User: The target is a bacterial flavodoxin domain-containing protein.

Target sequence: MKTAIVYASVHHGNTKKVIDAMVKGYEVDLIDAAKDADRDLSSYDLIGFASGIYYSKFHASVLDYIAEKLPENKDIFFVCTKGAGSKFKLPKSAEEALEGKNPNIKGGYSCKGYDTFGPFKLIGGLAKGHPDASELEEARKFFEKLYKGL

Starting minibinder: QTTLERLLDEAGGEAMPFMINILMYLQSQGVTKVSAEQRALFKKVVDSDDEKEEISYLKQVFEIYEAQQ

Structure prediction before any mutation:
Amino acid sequence: MKTAIVYASVHHGNTKKVIDAMVKGYEVDLIDAAKDADRDLSSYDLIGFASGIYYSKFHASVLDYIAEKLPENKDIFFVCTKGAGSKFKLPKSAEEALEGKNPNIKGGYSCKGYDTFGPFKLIGGLAKGHPDASELEEARKFFEKLYKGL
Amino acid sequence: QTTLERLLDEAGGEAMPFMINILMYLQSQGVTKVSAEQRALFKKVVDSDDEKEEISYLKQVFEIYEAQQ
Repeated sequence: MKTAIVYASVHHGNTKKVIDAMVKGYEVDLIDAAKDADRDLSSYDLIGFASGIYYSKFHASVLDYIAEKLPENKDIFFVCTKGAGSKFKLPKSAEEALEGKNPNIKGGYSCKGYDTFGPFKLIGGLAKGHPDASELEEARKFFEKLYKGL
Repeated sequence: QTTLERLLDEAGGEAMPFMINILMYLQSQGVTKVSAEQRALFKKVVDSDDEKEEISYLKQVFEIYEAQQ
């Protein structure tokens, strides 16, 4: 099963840490959305979109990939890192970018990530020490279950 | 409408935008450092998976600020 993850990972590399742990032992193309904006996604059977959440939004580079490069009828999943909470919630910005794509959303994973963006610096950052080993293992289990269930 | 109510309304009732709005407001008022009590409340927000609890803790952060004005 040919798999890619399109990601944006800035600042502390939280999202990259998660997806690296997630796909260990699997052949997965990791596409940095900001550095490789023109990759053709049509050959992939499964496509992940991974980003930190800033003011309830995915990074613009990932949203642009969804809107401009995602073919119709693809199996997709989501990965989020955020400063608080662990529950996955698909951001409205991602729902809007998916308009017209008719995706099969296989699931989503979310965990905490150390965040010193903007106002969080006032409190010395948010979620220091995250993602932790337990969260990385849960990411791995999420992907394994998703991958084997296809 | 109180300032706290406006900050929550602008956040769409969601905890993480609400936290950002509170911190930005505090910075706009010249706050450069939060109290130990406020830091403990932010830690509770981070450790919670219940959005209603998160909002409640954030309201308490703002109430501590107001009490010192």

All structures and binding outcomes here are computed rather than measured.

The first variant changes the binder with Gln27Met and Arg39Met. Gln27, in helix 2, lies against the target's Pro119 and Leu122, while Arg39, in helix 3, hydrogen-bonds to the backbone of the target's Ile123. What is the predicted effect on binding?

Model: Positive, so this becomes the incumbent. Met27 keeps the same partners, and Met39 trades the hydrogen bond for packing against Ile123. Methionine probably suits this nonpolar target helix better than polar side chains do, though neither change can be credited alone.

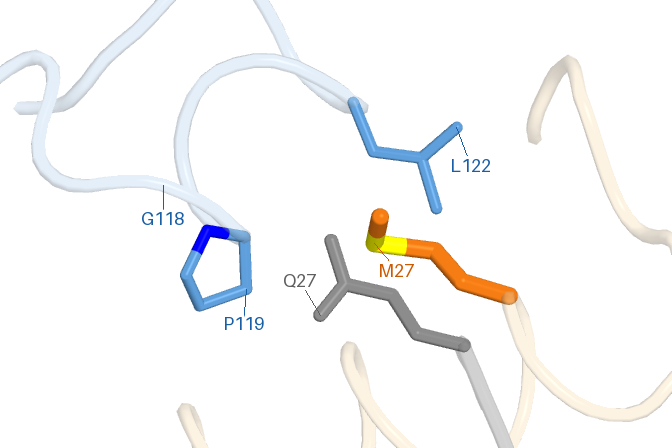
Gln27Met beside the target's Gly118, Pro119 and Leu122, with the old side chain gray, the new one orange and target residues blue. Throughout, dashed lines are the polar contacts of just the one model drawn; the discussion ignores those that don't recur across predictions.

User: The binder's Glu54, in helix 4, has no lasting target contact. Is Glu54Met likely to make the binder stickier?

Model: Yes, it is predicted to be much stickier, and it takes over as incumbent. Met54 rests on the target's Ala84, and the binder's Ile20 gains contact with the target's Pro119. Removing a charge beside the small, uncharged Ala84 may matter more than the added packing.

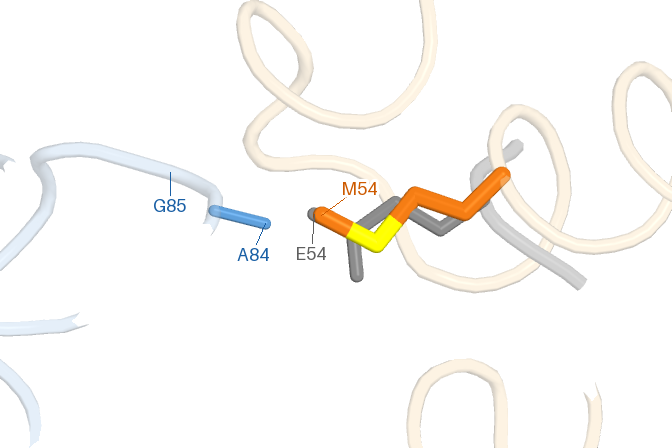
Glu54Met with the target's Ala84 and Gly85.

User: The binder's loop residue Glu14 only grazes the target's Ser56 in the incumbent. Does Glu14Lys weaken the interaction?

Model: No, the modelled interaction is essentially unaffected, and the incumbent stays. Lys14 finds no regular partner, which suggests the glutamate contributes little.

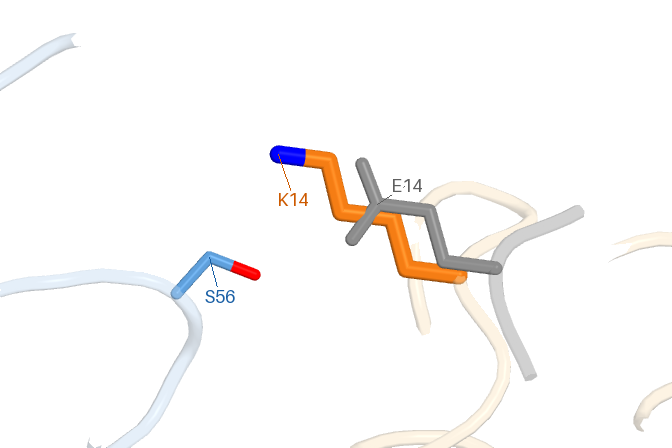
Glu14Lys with the target's Ser56.

User: The binder's Met54 rests on the target's Ala84. After Met54Lys, does binding go down?

Model: Yes, predicted binding goes down, so Met54 stays. Lys54 just brushes the target's Ala84 and Gly85. Both glutamate and lysine fare worse than methionine, so this spot seems to disfavor a charge of either sign.

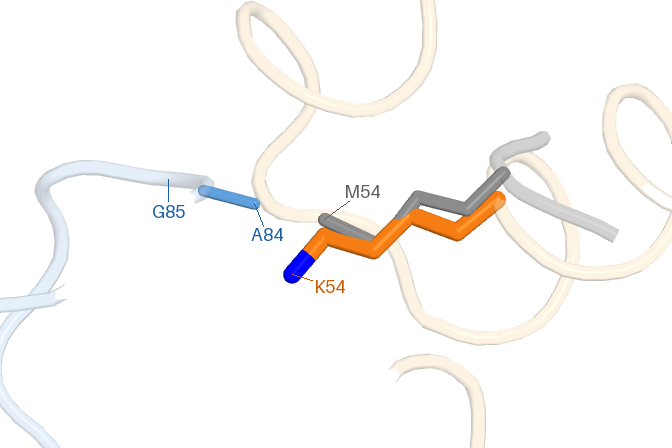
Met54Lys with the target's Ala84 and Gly85.

User: Leu23, in the binder's helix 2, nestles against the target's Pro119, Phe120 and Ile123. Is the Leu23Thr variant predicted to be the better binder?

Model: No, it is predicted to be far worse and is dropped. Thr23 reaches only Pro119. The binder's Leu26 picks up the target's Leu122, but its Ile20 loses Pro119 and its Met54 loses Ala84. A shorter, more polar side chain probably leaves the heart of the hydrophobic interface underfilled.

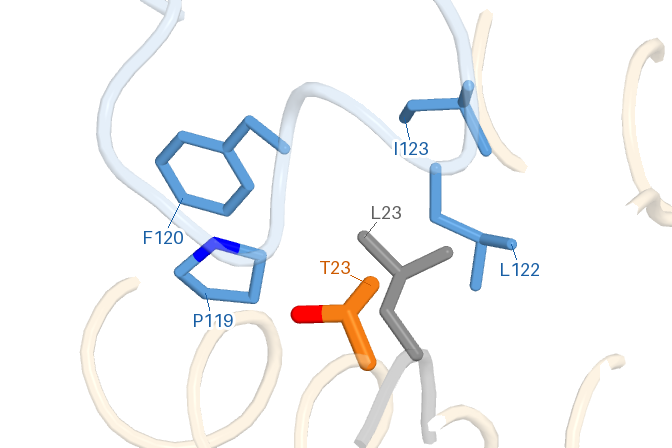
Leu23Thr with the target's Pro119, Phe120, Leu122 and Ile123.

User: Back to the binder's Met54, which sits against the target's Ala84. With Met54Thr, would binding suffer?

Model: No, it is expected to hold steady, and the incumbent is kept. Thr54 makes no lasting target contact, so touching Ala84 appears dispensable. The earlier gain more likely comes from replacing glutamate with something uncharged.

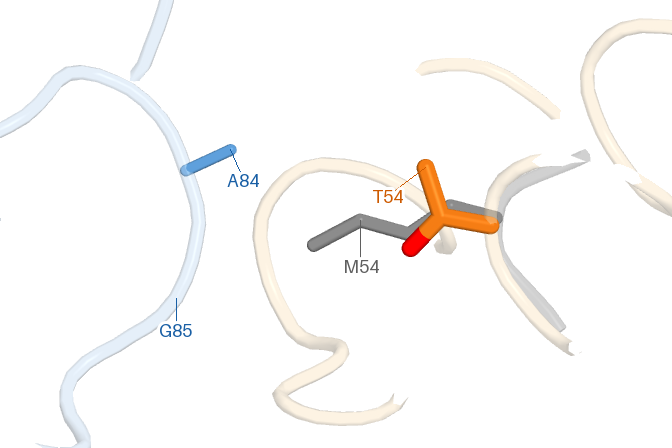
Met54Thr with the target's Ala84 and Gly85.

User: Next come Lys33Ala and Val46Gly. The binder's loop residue Lys33 skims the target's Leu122. Its Val46, in helix 3, packs against the target's Lys112, Leu126 and Ala127 and shares a backbone hydrogen bond with Gly85. What is the predicted effect?

Model: Negative, so neither is kept. Ala33 still skims Leu122. Gly46 retains the Gly85 bond and hydrogen-bonds to Lys112 through its backbone, but the side-chain packing is gone. That loss, along with glycine's tendency to loosen helices, is a plausible cause, although the changes are not separated.

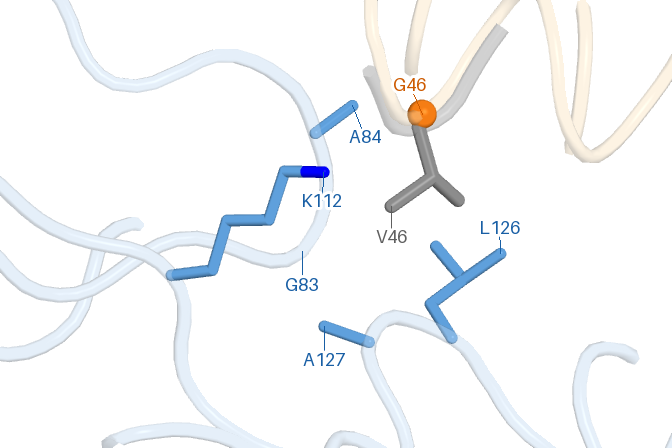
Val46Gly with the target's Gly83, Ala84, Lys112, Leu126 and Ala127.

User: Consider Glu14Phe, Val31Leu and Lys33Asp, all in binder loops. Glu14 lightly touches the target's Ser56, and Val31 and Lys33 lightly touch its Leu122. Is this variant likely to be stickier?

Model: No, it is predicted to be far less sticky and is set aside. It has no reliable bound arrangement, so its new contacts cannot be read. The old, marginal contacts do not explain so large a drop.

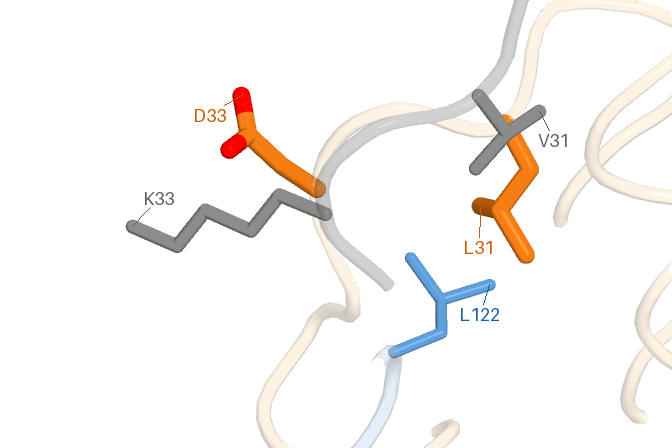
Val31Leu and Lys33Asp near the target's Leu122, with the variant overlaid on the earlier design's pose.

User: Now Ile20Val, Val31Tyr and Thr32Ala. Ile20, in the binder's helix 2, packs against the target's Tyr55, Pro119 and Phe120, while the binder's Val31 and Thr32 graze the target's Leu122. Do these changes weaken the interaction?

Model: Yes, they weaken the modelled interaction, and the incumbent stands. Val20 keeps only Phe120, while Tyr31 and Ala32 still graze Leu122. Valine may be too short to span the target's rings, though the loop changes could also contribute.

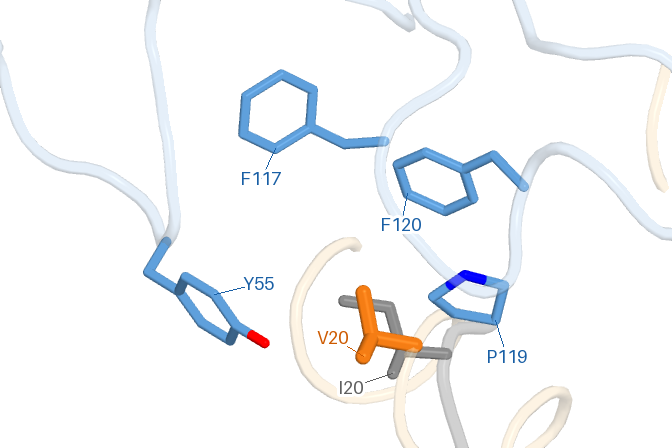
Ile20Val with the target's Tyr55, Phe117, Pro119 and Phe120.

User: Take Leu8Tyr, Glu14Asn and Met24Glu. The binder's Leu8, in helix 1, has no regular target partner. Its Glu14 brushes the target's Ser56, and its Met24, in helix 2, lies on the target's Pro119. Does binding go down?

Model: No, predicted binding stays level, and nothing is adopted. Tyr8 and Asn14 make no lasting contact, and Glu24 still lies on Pro119. Position 24 may be exposed enough for glutamate's carbons to pack while its charge stays in water.

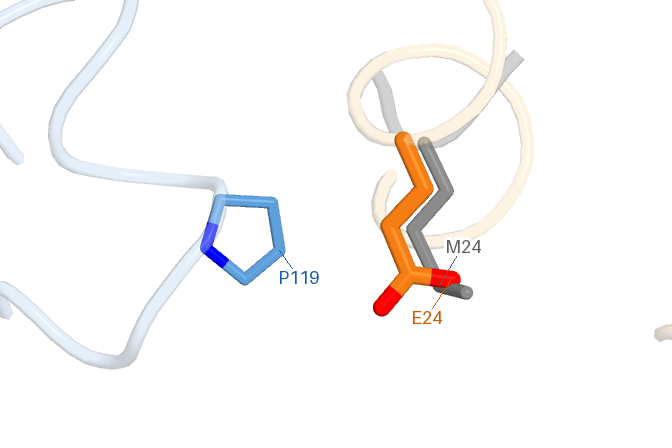
Met24Glu with the target's Pro119.

User: What about Asp9Glu, Met24Leu and Val45Ile? The binder's Asp9, in helix 1, makes no steady target contact. Its Met24 lies on the target's Pro119, and its Val45, in helix 3, skims the target's Ala84. Is this predicted to be the better binder?

Model: Yes, it is predicted better and becomes the incumbent. Each new residue has the same contacts as the old, and the binder's Met16 loses the target's Phe120, so contacts do not explain the gain. A snugger fit or steadier helices are possible, but no single change can be credited.

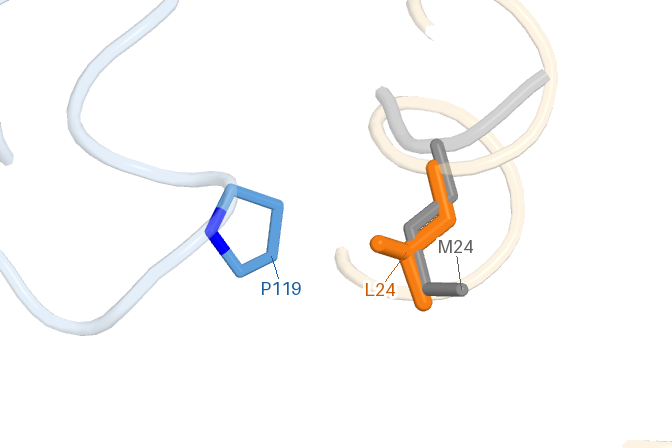
Met24Leu with the target's Pro119.

User: The binder's Glu10 and Ala11, in helix 1, and Lys52, in helix 4, have no lasting target contacts. With Glu10Arg, Ala11Ser and Lys52Asp, would binding suffer?

Model: No, it is expected to hold steady, leaving the incumbent in place. None of the new residues engages the target, which probably explains why the charge reversals are tolerated. The binder's Met16 regains the target's Phe120 without evident benefit.

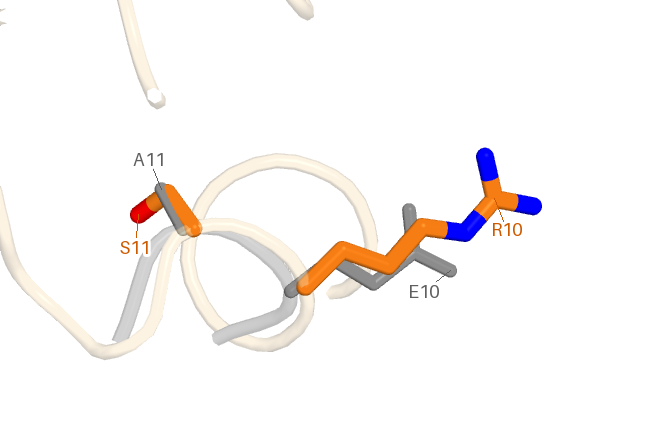
Glu10Arg and Ala11Ser, with no target residue close enough to draw.

User: In this incumbent, the binder's Glu14 hydrogen-bonds to the target's Ser56, while its Lys52 has no target partner. What is the predicted effect of Glu14Lys with Lys52Asp?

Model: Neutral, so the incumbent remains. Neither new residue holds a target contact. The bond to Ser56 appears expendable, perhaps because water can replace it.

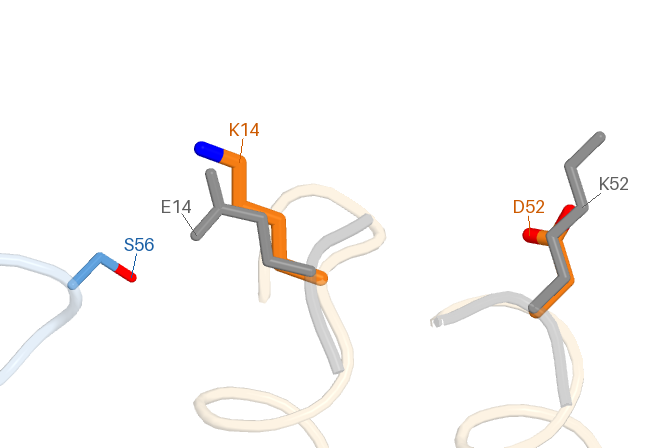
Glu14Lys and Lys52Asp, with the target's Ser56.

User: The binder's Ala11 sits clear of the target. Is Ala11Ser alone likely to make the binder stickier?

Model: No, predicted binding is about unchanged, and Ala11 stays. Ser11 is also clear of the target, so its hydroxyl presumably adds nothing to the interface.

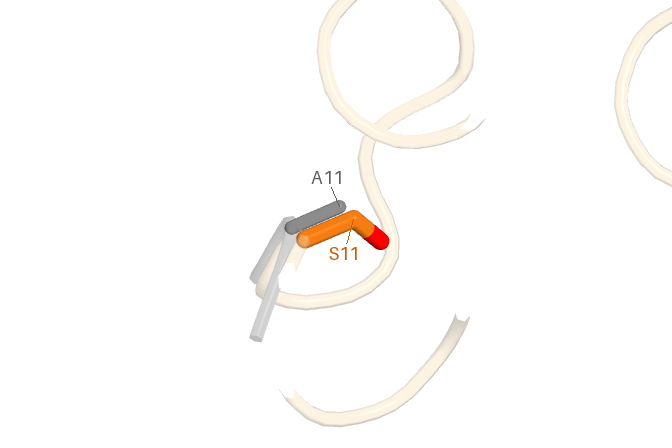
Ala11Ser, with no target residue within drawing range.

User: Now combine Ala11Ser with Gln29Arg, in helix 2, and Glu63Lys, in helix 4. None of these binder positions steadily touches the target. Does the combination weaken the interaction?

Model: No, the computed interaction is essentially unaffected, and the incumbent holds. The new residues stay off the target, while the binder's Met16 again meets the target's Phe120. Positive charge away from the interface seems to matter little.

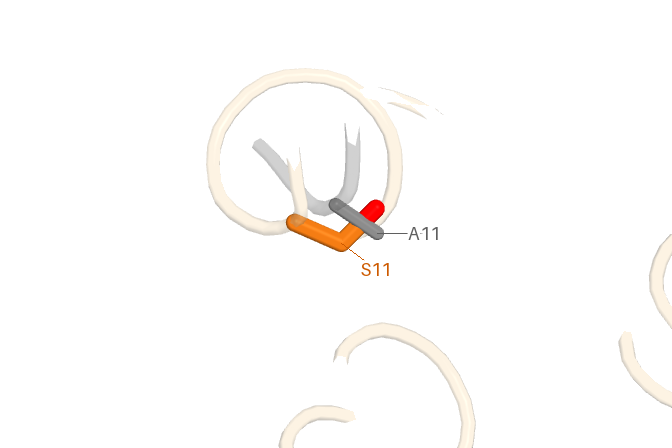
Ala11Ser, with no target residue near enough to show.

User: Consider Leu26Lys, Lys33Tyr and Phe42Gln. The binder's Leu26, in helix 2, and Lys33 graze the target's Leu122, and its Phe42, in helix 3, presses against the target's Ile123. Does binding go down?

Model: Yes, predicted binding falls sharply, and the variant is dropped. Lys26 and Tyr33 lose Leu122, though Gln42 still meets Ile123. New contacts elsewhere, including a hydrogen bond from the binder's Asn21 to the target's Tyr55, do not compensate. Making positions 26 and 42 polar may disrupt the hydrophobic surface or the binder's own core, but the individual effects are unknown.

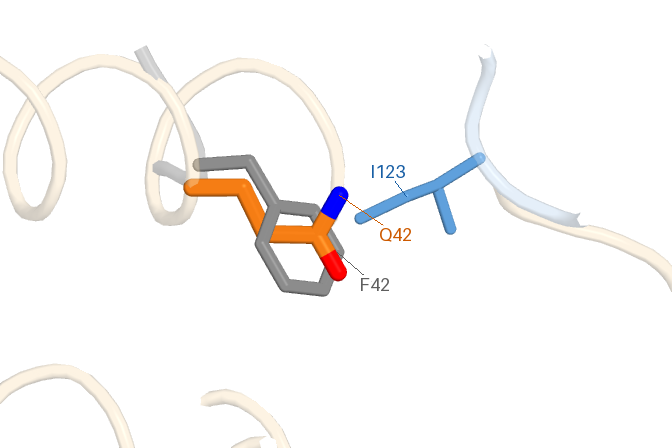
Phe42Gln with the target's Ile123.

User: Which design is best overall, and what does this target want?

Model: The best carries Asp9Glu, Met24Leu, Gln27Met, Arg39Met, Val45Ile and Glu54Met. It is predicted to bind far better than the start, with a confidently modelled interface.

Final sequence: QTTLERLLEEAGGEAMPFMINILLYLMSQGVTKVSAEQMALFKKIVDSDDEKEMISYLKQVFEIYEAQQ

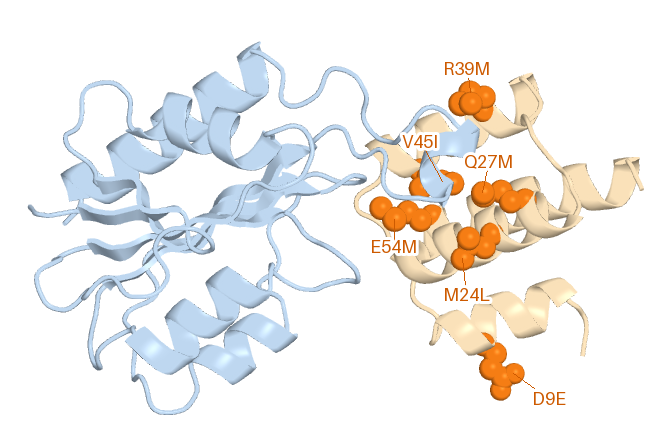
The final complex, with the target pale blue, the binder pale orange and side chains that differ from the start as orange spheres.

The predictions favor a nonpolar surface around the target's Pro119, Phe120, Leu122 and Ile123. The binder supplies it with Met19, Ile20, Leu23, Leu24, Met27, Val34, Met39 and Phe42, and the clearest case is for leucine's hydrophobic bulk at position 23. The binder's Val46 covers the target's Lys112, Leu126 and Ala127. Nearby, the binder's Asp47 forms a salt bridge with Lys112 and its Asp49 hydrogen-bonds to the backbone of the target's Ser86 and Lys87, though neither aspartate is varied.

Binder position 54, beside the target's Ala84, does best uncharged, as methionine or threonine. Positions 10, 11, 29, 52 and 63 tolerate the polar replacements tried, and position 14 accepts lysine or asparagine. The predictions argue against charge at 54 and a small polar residue at 23. Less certainly, since these changes come in groups, they argue against shrinking 20 or 46, making 26 and 42 polar, or reworking the loop at 31 to 33.